Scientist: The target is TusD, a subunit of a bacterial sulfurtransferase complex, here from unclassified Gammaproteobacteria; the sequence may be only one domain of it. The binder is a nanobody.
Target sequence: MKISVVVQGSPYSQCCASALAYTEAALESGHEISRVFFHQDGVLVANHFSSPPQDEPDIGKMWSELAEKHELELVVCITSASRRGILDEAESNRNDSKSYNLAANFIVGGLGLLMDAVLESDRAITFGG
Starting nanobody sequence: QVQLQESGGGLVQAGGSLRLSCAASGGTDSIYFIGWFRQAPGKEREFVAASQWGIGRAYYADSVRGRFTISRDNAKNTVYLEMNSLKPEDTAVYYCAAQLSAIPDTENEELYDFWGQGTQVTVSS
Where does the nanobody sit?

Colleague: Residues are numbered sequentially along each chain. No laboratory measurements went into this: the structures and the effects on binding are all computer predictions. In the starting model, the binder's CDR1 lies near the target's Asp88, Glu89 and Leu102. Its CDR2 reaches Ala67, Glu68, Glu71, Glu73 and Asn105, and its CDR3 runs along Asp88 to Ala90 and Ile107 to Val108. The site is a greasy strip bordered by acidic side chains.

Scientist: Take F33Y in CDR1 together with I55M in CDR2. What happens?

Colleague: A predicted loss, so the starting design remains the running best. Phe33 packs against the target's Ile107, and Ile55 against Ala67, Glu68 and Asn105. The variant's interface isn't modelled reliably enough to list new contacts. Both replacements are still largely hydrophobic, so the old contacts don't explain the result, and the two edits can't be separated.

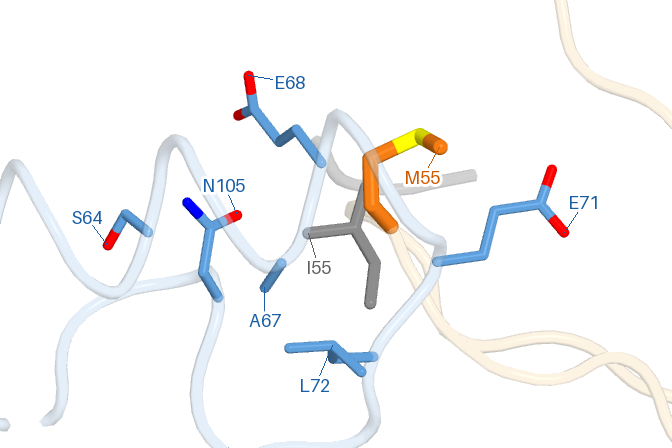
Close-up of I55M, with the old side chain in gray, the new one in orange and target residues in blue, including Ala67, Glu68 and Asn105. The close-ups each come from a single predicted structure, whose polar contacts are dashed; the discussion ignores those that don't recur across predictions.

Scientist: What about I55T alone?

Colleague: This edit is predicted to be harmful, and the running best is unchanged. Here the effect belongs to position 55 by itself. Isoleucine rests on Ala67, Glu68 and Asn105 of the target; the threonine version has no dependable pose. A likely reason is that threonine is smaller and more polar, so it offers less greasy surface.

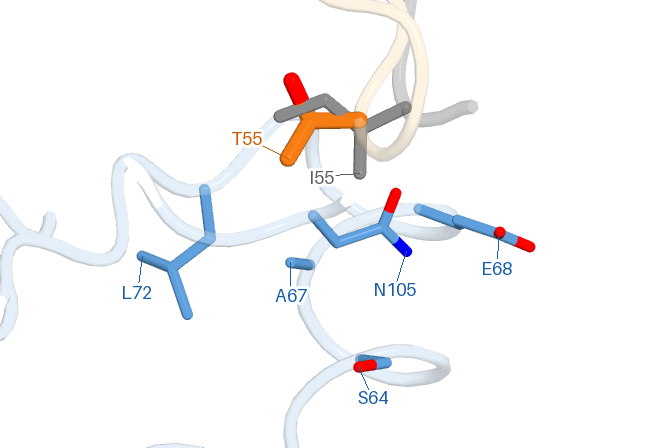
Close-up of I55T, laid onto the earlier design's pose, near the target's Ala67, Glu68 and Asn105.

Scientist: Next, R57D, also in CDR2 and also alone.

Colleague: The predicted effect is negative, and the edit is dropped. The arginine side chain hydrogen-bonds to the backbone of the target's Glu71 and packs against Glu73. Aspartate's contacts can't be read with confidence, but the edit swaps a positive charge for a negative one beside two glutamates, so repulsion probably contributes.

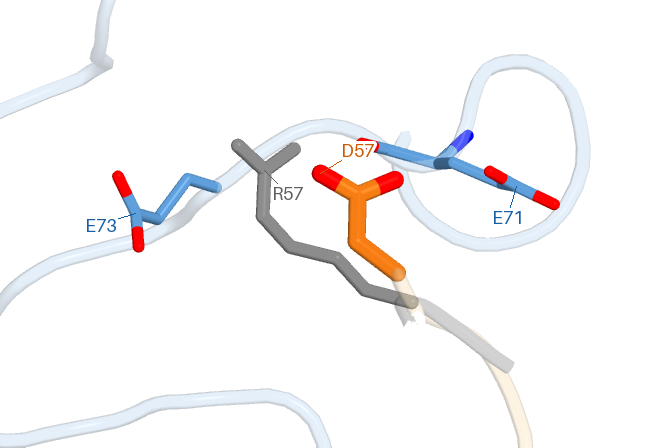
Close-up of R57D, laid onto the earlier design's pose, with the target's Glu71 and Glu73.

Scientist: Now F33Y comes with I103V, in CDR3.

Colleague: Another predicted loss; the running best stands. Phe33 sits on Ile107 and Ile103 on Val108, both on the target. No trustworthy new contacts emerge. Valine is a little smaller than isoleucine and may cover Val108 less well, but the blame can't be divided between the two edits.

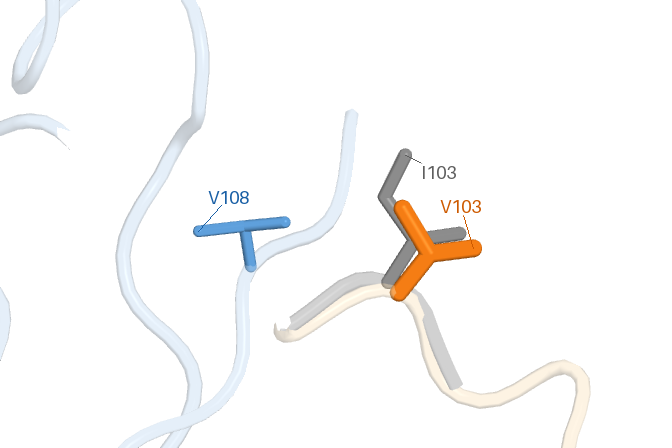
Close-up of I103V beside the target's Val108.

Scientist: And two CDR3 edits together, L100K and A102Q?

Colleague: Predicted to be harmful, so neither is kept. Leu100 packs on the target's Glu89 and shares a backbone-to-backbone hydrogen bond with Ala90. Ala102 is held by backbone hydrogen bonds to Asp88 and Val108, and also touches Ile107. The variant's own contacts remain uncertain. Glutamine is much bulkier than alanine, which may not suit such close quarters.

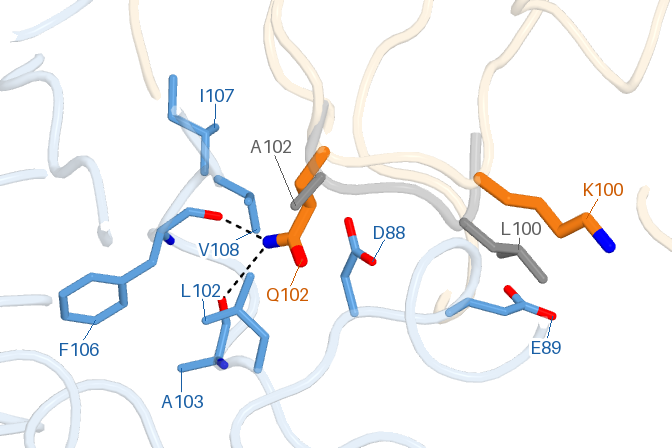
Close-up of L100K and A102Q, with target residues including Asp88, Glu89, Ile107 and Val108.

Scientist: Consider S30I, F33V and Q52M as one variant.

Colleague: The predicted effect is negative, and the running best holds. In it, Ser30 hydrogen-bonds to the target's Glu89 and, through its backbone, to Tyr100. Phe33 covers Ile107, and the Gln52 side chain hydrogen-bonds to Asn105's backbone. The new interface is unresolved. One plausible factor is that S30I and Q52M each give up a polar group that was hydrogen-bonding, though no single edit can be singled out.

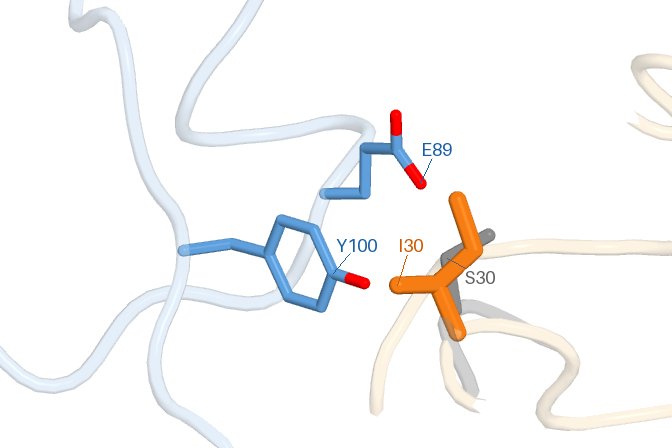
Close-up of S30I, laid onto the earlier design's pose, near the target's Glu89 and Tyr100.

Scientist: Then I55N with A102G?

Colleague: A predicted loss, and nothing is carried forward. Ile55 and Ala102 keep the target contacts already described, while the model can't settle where the replacements go. Asparagine puts a polar group where isoleucine had a greasy one, which fits the loss seen with I55T alone. How much A102G adds is unknown.

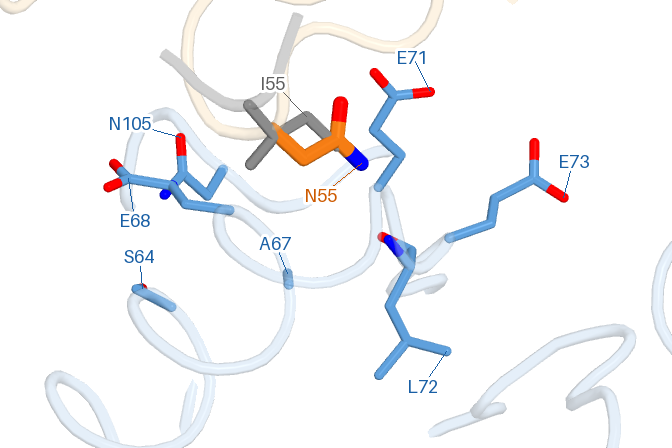
Close-up of I55N, laid onto the earlier design's pose, with target residues including Ala67, Glu68 and Asn105.

Scientist: How does L100R with S101G fare?

Colleague: It is predicted to be harmful, and the running best doesn't change. Leu100 lies against the target's Glu89, and Ser101 only grazes Asp88 and Ala90. Arginine near Glu89 might look attractive on charge alone, yet no reliable contact appears. The contacts don't explain the loss.

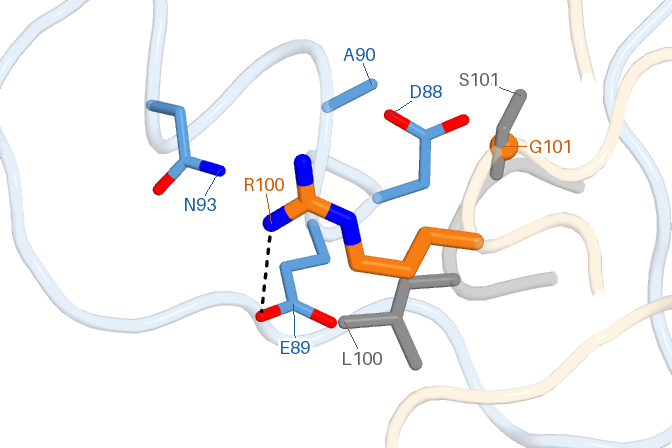
Close-up of L100R and S101G, near the target's Asp88, Glu89 and Ala90.

Scientist: Next, S30P, Y32N and G54Q together.

Colleague: The predicted effect is negative; all three are set aside. Besides Ser30's contacts, this touches Tyr32, which packs on the target's Asp88, Leu102 and Ala104 and hydrogen-bonds to Leu102's backbone. Gly54 makes only slight contact with Glu68 and Asn105. The variant's pose is unclear. Losing the aromatic ring at 32 may matter, but the edits are not tested apart.

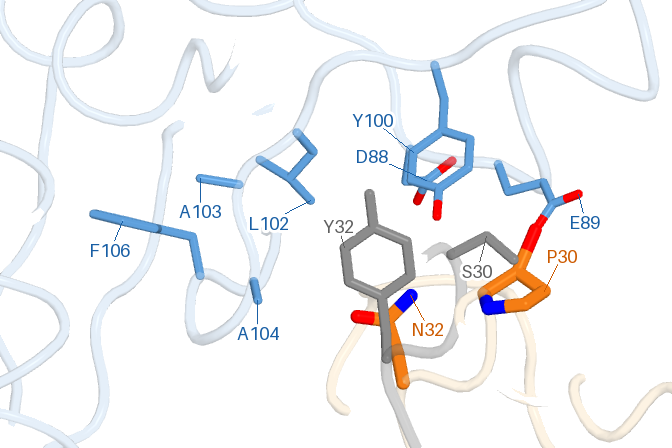
Close-up of S30P and Y32N, with target residues including Asp88, Glu89, Tyr100 and Leu102.

Scientist: What about Y32D, A102K and P104W?

Colleague: A predicted loss, with the running best intact. Tyr32 and Ala102 both touch the target's Asp88, and Pro104 packs on Ile107. Where the new side chains settle is not predicted with confidence. Y32D places a negative charge near Asp88, a likely source of repulsion, but the other two edits could share the blame.

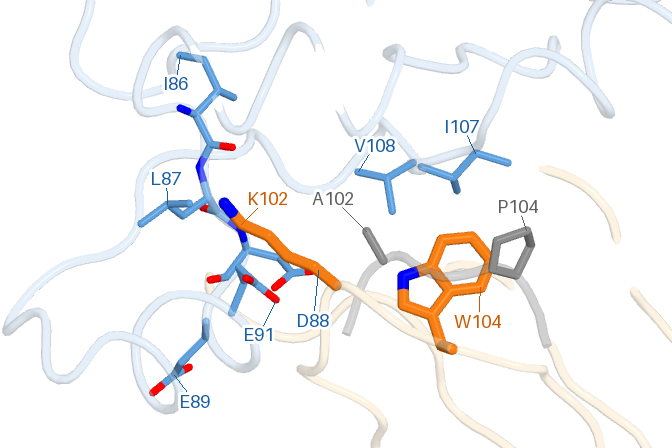
Close-up of A102K and P104W, laid onto the earlier design's pose, with target residues including Asp88, Ile107 and Val108.

Scientist: And L100K, A102M and P104M, all in CDR3?

Colleague: Predicted to be harmful, so the starting design is still the running best. These edits replace residues that touch Glu89, Asp88, Ile107 and Val108 on the target, and the replacements can't be placed securely. Methionine is greasy enough for Ile107, so hydrophobicity alone doesn't account for the result, and the cause stays open.

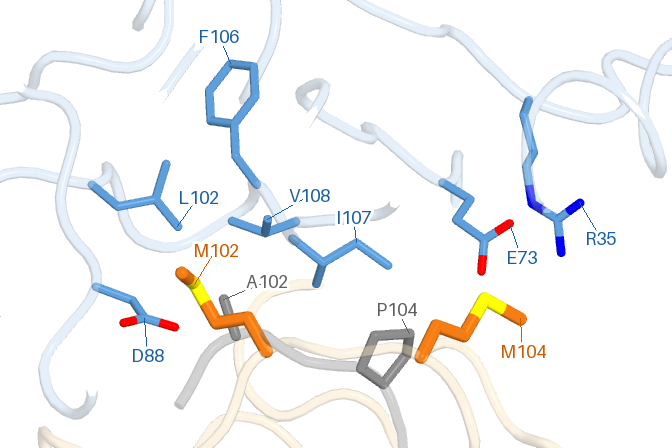
Close-up of A102M and P104M, with target residues including Glu73, Asp88, Ile107 and Val108.

Scientist: Now P104R by itself.

Colleague: A large predicted gain, and P104R joins the running best. Proline only packed on the target's Ile107. Arginine keeps that contact, adds Leu113, forms a salt bridge with Glu73 and gains a backbone-to-backbone hydrogen bond with Val108. Opposite charges meeting at Glu73 probably help, although the target's Arg35 is a like charge nearby. Elsewhere, Gln52, Ile55 and Arg57 gain contacts, while Ser30 loses its contacts with Tyr100 and its packing on Glu89.

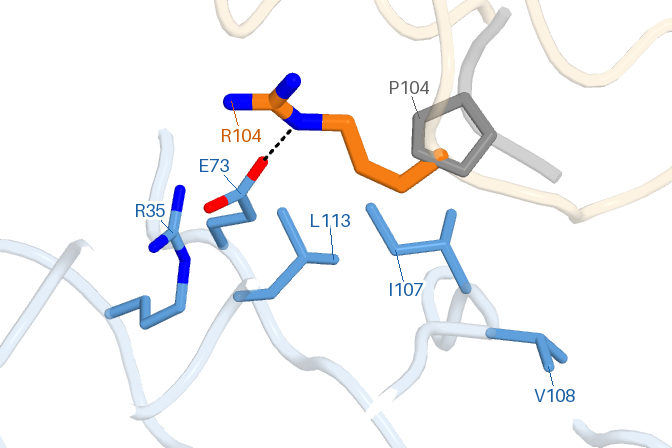
Close-up of P104R, with the target's Arg35, Glu73, Ile107, Val108 and Leu113.

Scientist: On that background, Y32F and G54S?

Colleague: The predicted effect is positive, and both edits are carried forward. Tyr32 was packing only on the target's Leu102; Phe32 packs on Leu102 and Asp88. Gly54 hardly met Asn105, whereas Ser54 hydrogen-bonds to Asn105 and to Ala104's backbone. Serine brings a hydroxyl that glycine lacks, which may be part of the gain, but the two edits are not separated.

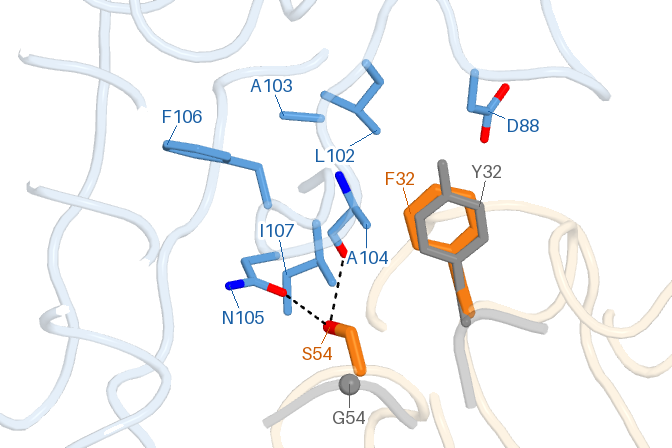
Close-up of Y32F and G54S, with target residues including Asp88, Leu102, Ala104 and Asn105.

Scientist: Next is Y59T, a single CDR2 edit.

Colleague: Predicted to be harmful, so Tyr59 stays. It hydrogen-bonds to the target's Glu73 and packs against it; Thr59 makes no lasting contact with the target. Threonine is probably too small to replace the tyrosine here. Ile55 picks up Leu72, but Ser54 and Arg57 each lose some packing.

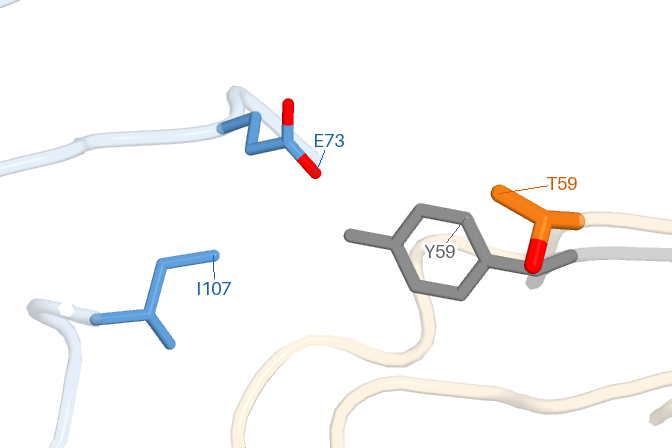
Close-up of Y59T, with the target's Glu73 and Ile107.

Scientist: And D29S, A102S and I103Y together?

Colleague: This brings a predicted gain, and the variant becomes the running best. Residue 29 has no steady target contact before or after. Ser102 keeps alanine's backbone hydrogen bonds to the target's Asp88 and Val108 and adds a side-chain one to Asp88. Ile103 made only faint contact, while Tyr103 packs on Ile78, Val108 and Gly109, perhaps because its larger aromatic side chain covers more surface. Ser54 loses its contacts with Ala104. The credit belongs to the set.

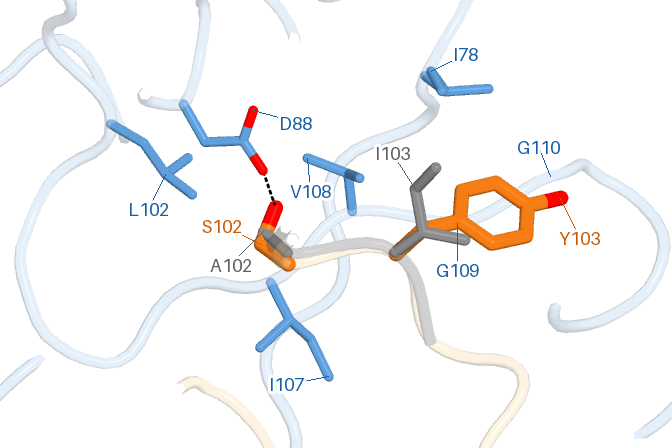
Close-up of A102S and I103Y, with target residues including Ile78, Asp88, Val108 and Gly109.

Scientist: So which design comes out on top overall?

Colleague: That last variant, which carries D29S, Y32F, G54S, A102S, I103Y and P104R. Against the start, it is a large predicted gain.
Final nanobody sequence: QVQLQESGGGLVQAGGSLRLSCAASGGTSSIFFIGWFRQAPGKEREFVAASQWSIGRAYYADSVRGRFTISRDNAKNTVYLEMNSLKPEDTAVYYCAAQLSSYRDTENEELYDFWGQGTQVTVSS

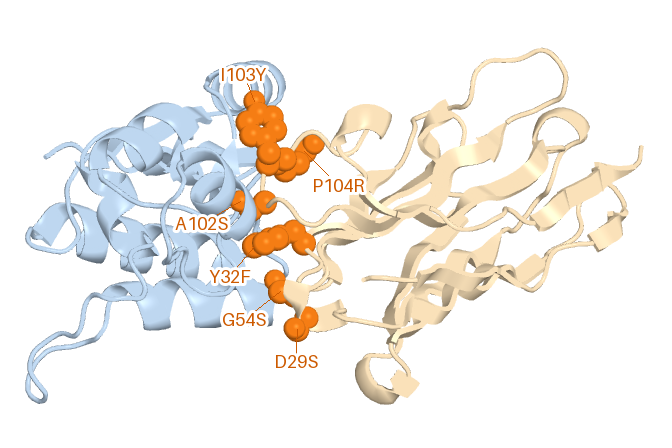
The whole final complex, with the target in pale blue, the binder in pale orange and the side chains that differ from the start as orange spheres.

Scientist: What does this target want from a binder, then?

Colleague: The predictions favor a greasy center with positive charge facing the acidic edge. The clearest lesson is arginine at 104, which alone gives a large predicted gain while reaching Glu73, Ile107 and Leu113. Tyr59 also serves Glu73, and cutting it to threonine is harmful. Arg57 should stay positive, since aspartate fails there beside Glu71 and Glu73. Position 55 favors isoleucine: threonine loses alone, and asparagine and methionine lose in company.

Other lessons are less certain because edits came together. An aromatic residue at 32 looks suitable, with phenylalanine in a gaining pair and asparagine and aspartate in losing sets. Phe33 is best left on Ile107, as tyrosine and valine appear only in losing sets. Serine at 54 can reach Asn105. At 102, serine suits Asp88, while glycine, glutamine, lysine and methionine all sit in losing sets. Tyrosine at 103 seems to use the surface around Ile78 and Val108 better than isoleucine.

What to avoid is negative charge near Glu71, Glu73 or Asp88, and polar replacements for Ile55. Nor is positive charge good everywhere: lysine or arginine at 100, near Glu89, appears only in losing sets. Whether the final design really binds remains unknown.